# Minibinder design against a NatK-like histidine kinase domain

A valine on one of the target's strands lay at the centre of the site, where side chains from two helices of the 83-residue starting minibinder converged. The target was a sensor histidine kinase NatK-like C-terminal domain-containing protein from Bacillota. All structures and changes in binding described here were computed, not measured.

Target sequence: MTFLQNCIAENKRDQALEYIHQICTDIDNSCVIKYCKNEALNLILSSYADQAKESGIDVRISVTATNFTRFQITDLCSLFANALENAIHACEKIPTSEKRYITLKVFEKNDRICINIANNYIQNPVFENEIPTSHEANHGIGVRSMISVVEKYHGVYGFFTENKEFRFQASL

Starting binder: MTAEEREHARVADAIMARILETGRLSDEDVDELEANGVDVGEFIFILNARRPSLTPKEFAKLQRGVLWDFFMGRDSPWRLANQ

Folding the sequences together gives this model.
């Protein structure tokens, strides 16, 4: 690649600087797709949203909650990472000729952070004692980790299917 | 445990029993909690304290009732049916 080298002449130098600035602006915009003001959480959400899009998943994330100061942010990042990873893995089992989608809503109510994530699926989830299980023992399903975070903050949670959607809900 | 804390637990236990029977936390149940000074955080605390005496299915049913009727609003099947 020699585009920048070809632009080093003074008039082309201005053109090269504008090109570099545009690339940096585009990278910054891509890295700072803002779902929320918390930087660590926004990075996690942005990273998984990009992964979902690369897998042909229609991902929709709405974060109206604004106050995360009560939490160790690593706990929230782990919770959202596990939830989104599970949703992506379920969608990836759907043939690419069919719709794949994830919705995530994060909001505040009664002084708690509330989470409502859903994904469609083709492989029916299996539940044991109202908790989803995995037949793949070494798969990175973090259901216990998600429950552990919700319980650490004295919250409530549920996993269920409805209208061919798998859903995780929590308040913490 | 104070007399107030015992009364809050009694009210919460009665409402939990209704949720286990009906599957719902009704608007009347919420009003009863409020009238007796039991906020949602205290109700959840009492629910979690009862966990050792609940089956996994009962515990999940109580958690789901709280989730749907206190927190999820439009996403709750019960709330949608009653709006």
């Amino acid at each position: 690649m020699t585009f920048l080298q070809n632009c080093i002449a003074e008039n082309k130098r201005d053109q090269a600087l504008e090109y570099i600035h545009q690339i940096c602006t585009d990278i910054d915009n891509s890295c700072v797709i803002k779902y929320c003001k918390n930087e660590a959480l926004n990075l996690i959400l942005s990273s998984y949203a990009d992964q979902a899009k690369e897998s042909g998943i229609d991902v929709r994330i709405s974060v109206t909650a604004t106050n995360f100061t009560r939490f160790q942010i690593t706990d929230l990042c782990s919770l959202f990472a596990n939830a989104l990873e599970n949703a992506i893995h379920a969608c990836e089992k759907i043939p690419t000729s069919e719709k794949r989608y994830i919705t995530l809503k994060v909001f505040e109510k009664n002084d708690r952070i509330c989470i409502n994530i859903a994904n469609n699926y083709i492989q029916n989830p299996v539940f044991e004692n109202e908790i989803p299980t995995s037949h793949e023992a070494n798969h990175g399903i973090g259901v216990r980790s998600m429950i552990s975070v919700v319980e650490k903050y004295h919250g409530v949670y549920g996993f269920f299917t409805e209208n061919k959607e798998f859903r995780f809900q929590a308040s913490l | 445990m104070t007399a107030e804390e015992r009364e809050h637990a009694r009210v919460a236990d009665a409402i939990m029993a209704r949720i286990l029977e009906t599957g719902r936390l009704s608007d009347e149940d919420v009003d009863e909690l409020e009238a007796n000074g039991v906020d949602v955080g205290e109700f959840i605390f009492i629910l979690n304290a009862r966990r050792p005496s609940l089956t996994p299915k009962e515990f999940a049913k109580l958690q789901r009732g709280v989730l749907w009727d206190f927190f999820m609003g439009r996403d709750s099947p019960w709330r949608l049916a009653n709006q």

That valine was target V156. Binder helix 4 supplied most of the starting interface, helped by helix 3 and a loop. Each mutant was made from the running best, initially the starting binder.

1. This mutant changed the binder's V to Y at position 40 and R to T at 51 in helix 3, and R to Q at 64 and L to D at 67 in helix 4. V40 had no stable contact, R51 and R64 formed salt bridges with target E151 and E130 respectively, and L67 rested against target V156, Y157, Q169 and A170. With these substitutions in place, predicted binding was far worse. No reliable complex emerged. Burying a carboxylate and removing salt bridges could both have hurt, but their effects were not separated.

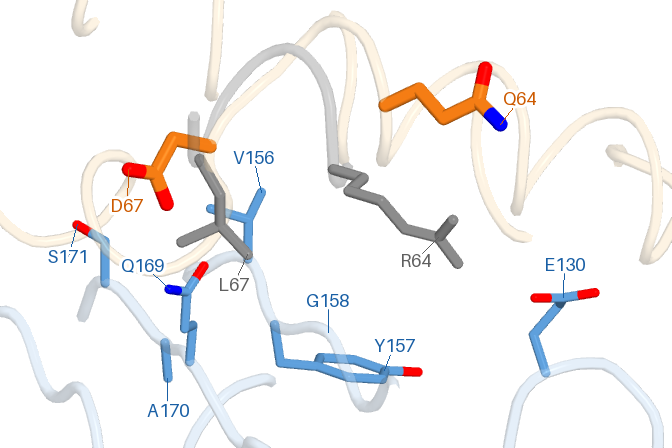
L to D at 67 and R to Q at 64 on the earlier pose, near target E130, V156 and Y157, with old side chains gray, new ones orange and target residues blue. In every panel, a dashed line is a polar contact in that particular model; the text follows the consensus of the predictions, so the two can differ.

2. The substitution was W to P at position 68 in helix 4, where the tryptophan lay against target F160 and hydrogen-bonded to Q169. Against the running best, this was predicted to leave a much poorer binder. Proline made no lasting contact, and the binder shifted, bringing its R64 and L67 onto target F160 and drawing its F71 off target K109 and R112. Lacking a backbone NH, proline probably also disturbed the helix.

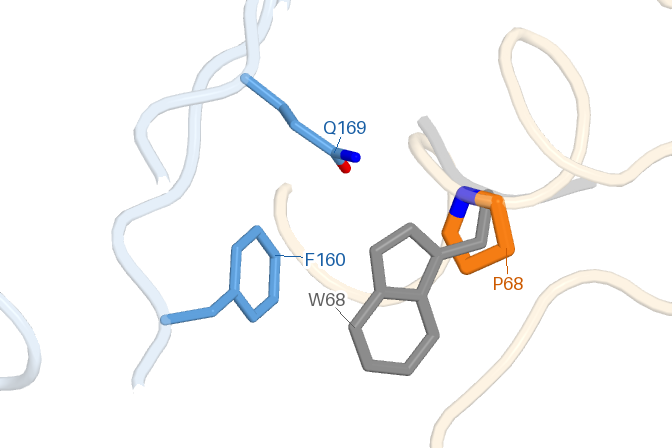
W to P at 68, with target F160 and Q169.

3. This mutant changed P to A at position 56, early in helix 4, where proline touched target N129. It was modelled as about as good a binder as the running best and was not kept. Alanine also touched N129, suggesting that this contact did not need the ring.

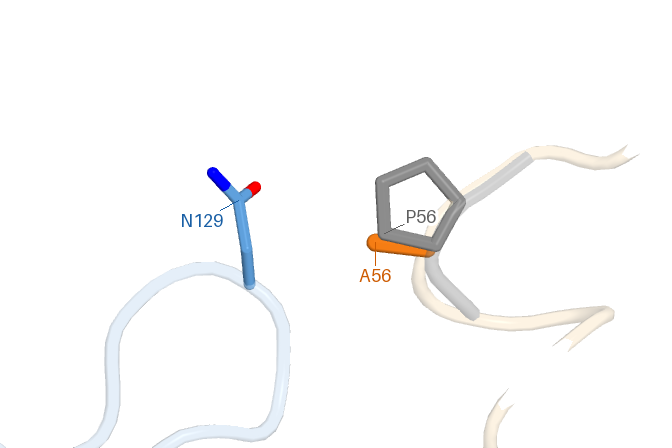
P to A at 56, with target N129.

4. Helix 4 received A to Q at position 60, Q to Y at 63, V to T at 66 and F to Y at 71. A60 had touched target E130, Q63 target V156 and Y157, and V66 target V156, while F71 lay among target K109, N110, R112, C114, V156 and S171. With these applied, binding was expected to weaken greatly. The binder could not be placed with confidence. Extra bulk and hydroxyls in packed positions may have been responsible, though no substitution could be singled out.

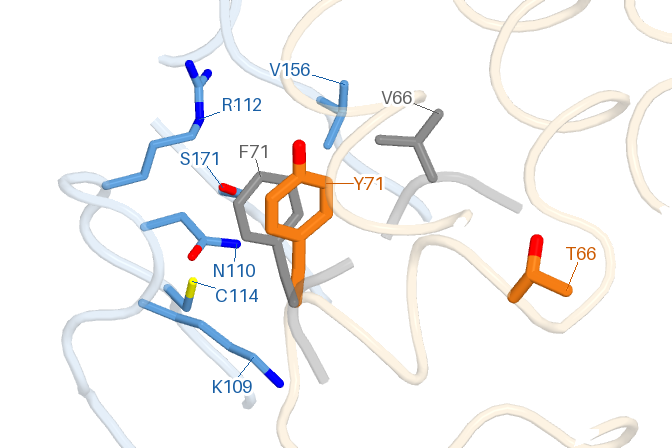
F to Y at 71 and V to T at 66, with target R112, C114, V156 and their neighbours.

5. The substitution was L to W at position 67, the helix 4 leucine seated on target V156, Y157, Q169 and A170. It amounted to a large downgrade in predicted binding. Tryptophan left V156 and Y157, reached target F107, N116 and S171, and hydrogen-bonded to the A170 backbone. The binder moved, losing its R64 salt bridge and W68 contacts. The indole was probably too large for the leucine's seat.

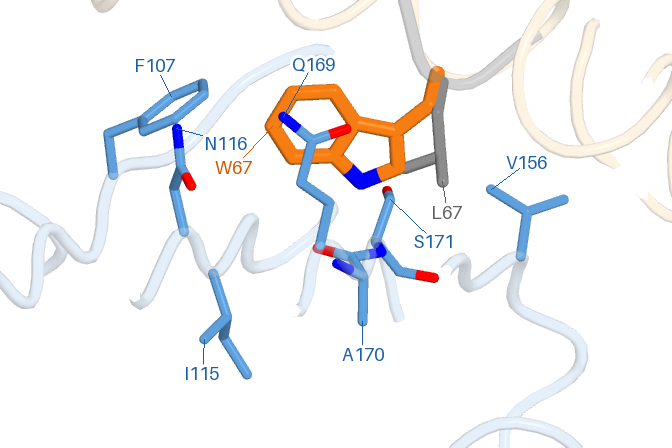
L to W at 67, with target F107, N116, V156, Q169 and A170.

6. This mutant changed L to F at position 67, replacing the same leucine over target V156, Y157, Q169 and A170. The complex was predicted to form far less readily. Phenylalanine kept those neighbours and added target G158, but the binder again shifted and lost its R64 salt bridge and W68 contacts. Hydrophobicity alone seemed insufficient, with a flat ring fitting less well than a branched chain.

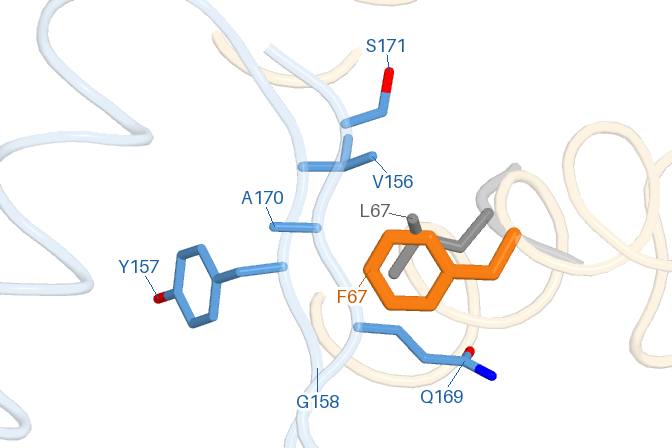
L to F at 67, with target V156, Y157, G158, Q169 and A170.

7. The substitution was D to Q at position 75, in the loop after helix 4, where aspartate formed a salt bridge with target K105 and touched and hydrogen-bonded to N116. With glutamine in place, modelled binding was much worse. Q75 held no persistent contact, although binder F70 gained a backbone hydrogen bond to target K109. The short, charged side chain had probably tethered the loop in this pose.

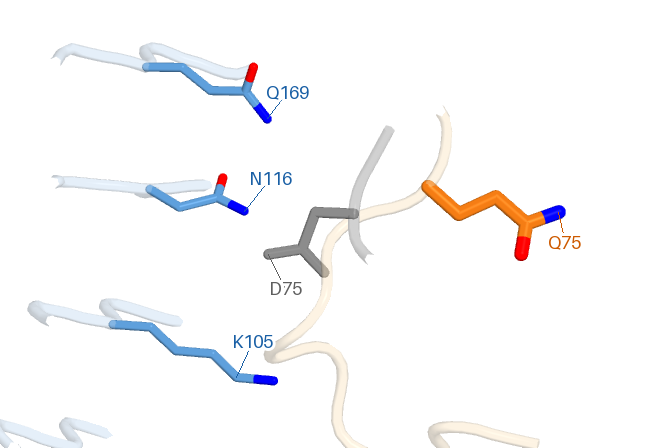
D to Q at 75, with target K105, N116 and Q169.

8. This mutant changed F to A at position 71 in helix 4, removing the ring that lay among target K109, N110, R112, C114, V156 and S171. Against the running best, the prediction was a far poorer binder. In a shifted pose, alanine touched target F160 and made a backbone hydrogen bond to Q169, while binder W68 and M72 lost contacts. A methyl group presumably could not cover the surface that the ring had buried.

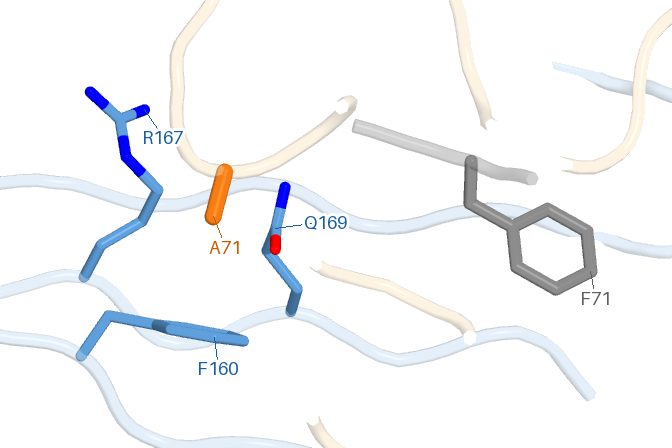
F to A at 71, with the old binder overlaid on the new pose beside target F160, R167 and Q169.

9. The substitutions were I to V at position 44 and R to K at 51 in helix 3, and Q to I at 63 and F to W at 70 in helix 4. I44 and Q63 had touched target V156, Q63 also met Y157, R51 paired with target E151, and F70 made a backbone hydrogen bond to target N110. This mutant was computed to be a much worse binder than the running best. It had no dependable pose. Altered packing around V156 was one possible cause among several.

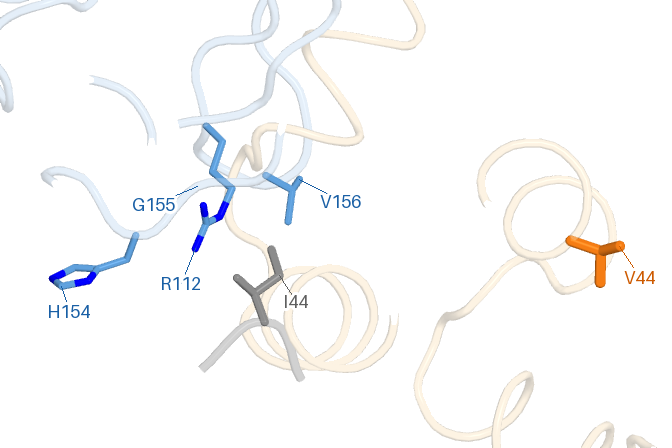
I to V at 44 on the earlier pose, with target R112, H154, G155 and V156.

10. This mutant changed M to Y at position 72 in helix 4, where methionine lay against target F107 and Q169. Binding was expected to strengthen, and the mutant became the running best. Tyrosine only grazed Q169, so its own contacts did not explain the gain. The binder shifted: its R64 left target E130 for F160, its D69 made a backbone hydrogen bond to target K109, its F70 settled against K109, and its W68 lost its contacts. Tyrosine may have acted indirectly by favoring this seating.

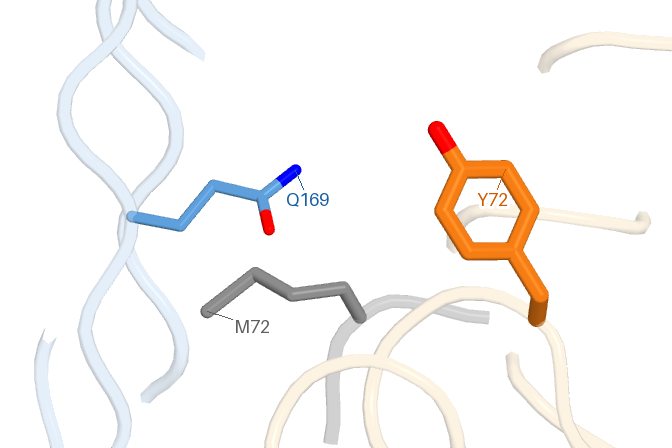
M to Y at 72, with the old binder overlaid on the new pose beside target Q169.

11. With Y72 carried forward, the substitution was L to R at position 67, where leucine still sat on target V156, Y157, Q169 and A170. This was a severe downgrade to predicted binding. No credible complex was obtained. Placing a long, charged side chain in a largely nonpolar seat was probably costly, consistent with a preference for leucine's size and character.

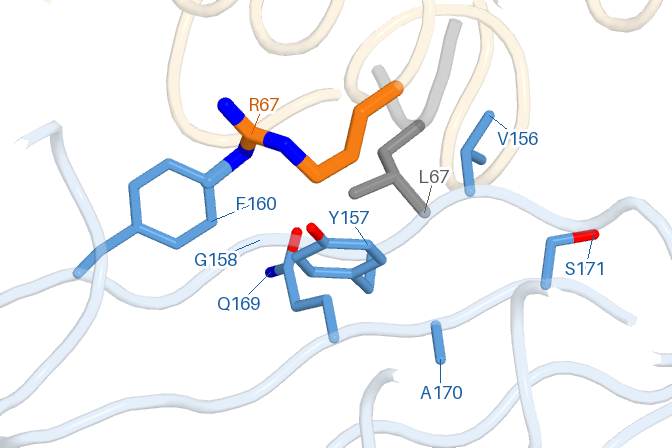
L to R at 67, with target V156, Y157, F160, Q169 and A170.

12. This mutant changed P to A at position 77 in helix 5, where proline touched target F107 and K109. The complex was predicted to form about as readily, and proline was retained. Alanine kept only F107, while binder R64 regained its salt bridge to target E130 and binder F70 reached target V156. These changes may have balanced out.

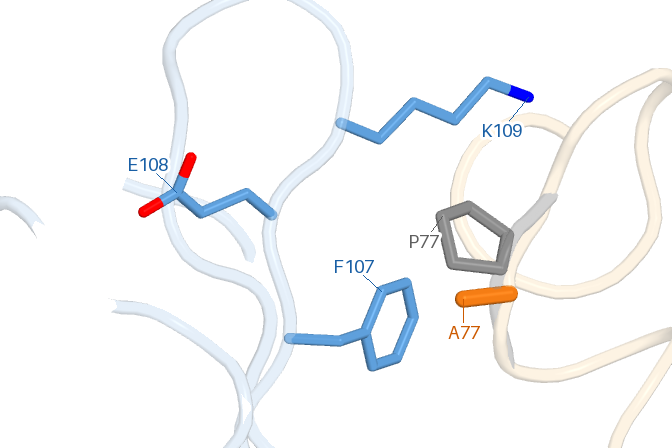
P to A at 77, with target F107, E108 and K109.

13. The substitutions were V to S at position 66, F to E at 70 and Y to K at 72 in helix 4, and P to R at 77 in helix 5. V66 had touched target V156, and F70 now covered target K109, R112, C114 and S171. Y72 brushed target Q169, and P77 met target F107 and K109. With these in place, computed binding was far worse. The binder's placement was uncertain. Losing so much nonpolar surface was a likely cause, though individual effects remained unknown.

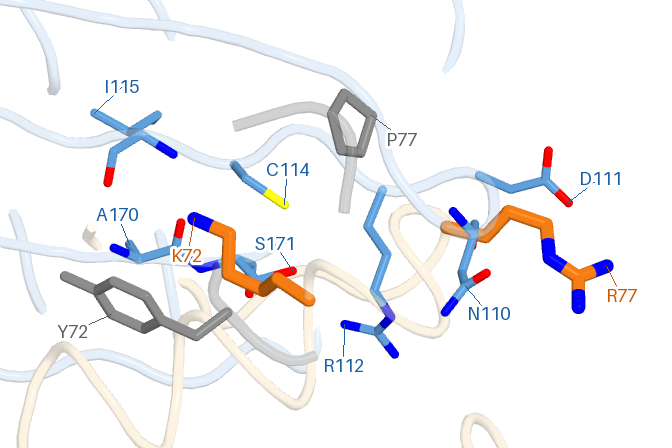
P to R at 77 and Y to K at 72 on the earlier pose, with target N110, R112, C114 and S171.

14. This mutant changed D to S at position 39 in a loop, P to A at 56 and D to W at 69 in helix 4, and W to F at 78 in helix 5. D39 had no regular contact, P56 touched target N129, D69 made a backbone hydrogen bond to target K109, and W78 lay on target K105, F107 and N116. Against the running best, the set was predicted to give a better binder, and all four were carried forward. W69 kept the hydrogen bond and added packing against target K109 and N110, while the other three matched their predecessors' contacts. Binder F70 gained target N110, and binder P77 lost K109. The indole against the lysine's aliphatic stem plausibly helped, but no mutant isolated it.

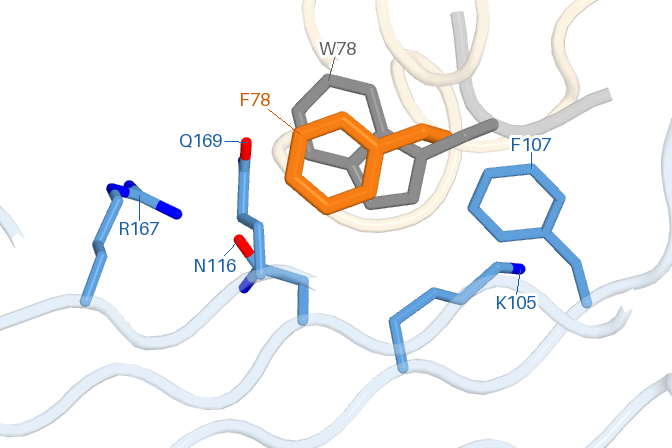
W to F at 78, with target K105, F107 and N116.

15. The substitution was R to D at position 74, a loop residue with a backbone hydrogen bond to target K109. This mutant was modelled as roughly equal to the running best, and arginine stayed. Aspartate kept the bond, which suggested that the main chain mattered more here than charge.

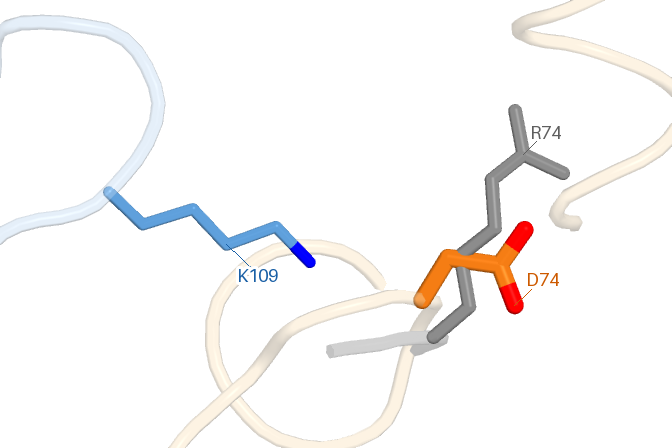
R to D at 74, with target K109.

The best design overall was mutant 14, carrying S39, A56, W69, Y72 and F78. It was predicted to bind far better than the start, with a confidently modelled interface.

Final binder: MTAEEREHARVADAIMARILETGRLSDEDVDELEANGVSVGEFIFILNARRPSLTAKEFAKLQRGVLWWFFYGRDSPFRLANQ

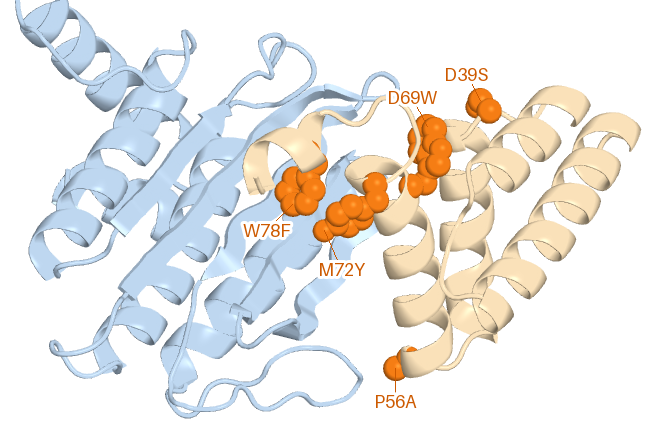
The final complex, with the target pale blue, the binder pale orange and side chains that differ from the start as orange spheres.

The predictions favored a largely nonpolar helical face across the target's strands. Binder L67 sat on target V156, Y157, Q169 and A170, with binder I44, Q63 and V66 also gathered around V156. The binder's aromatic F70 and F71 covered the area around target C114, its W69 lay on target K109 and N110, and its F78 on target K105, F107 and N116. Binder R51 kept a salt bridge to target E151, and tyrosine was preferred to methionine at binder position 72 despite little direct contact. Binder positions 56 and 77 tolerated alanine, and 74 tolerated charge reversal. The predictions argued against aromatic or charged residues at 67 and against making several nonpolar contact residues polar at once, and, at least in the starting pose, against proline at 68, alanine at 71 and glutamine in place of aspartate at 75.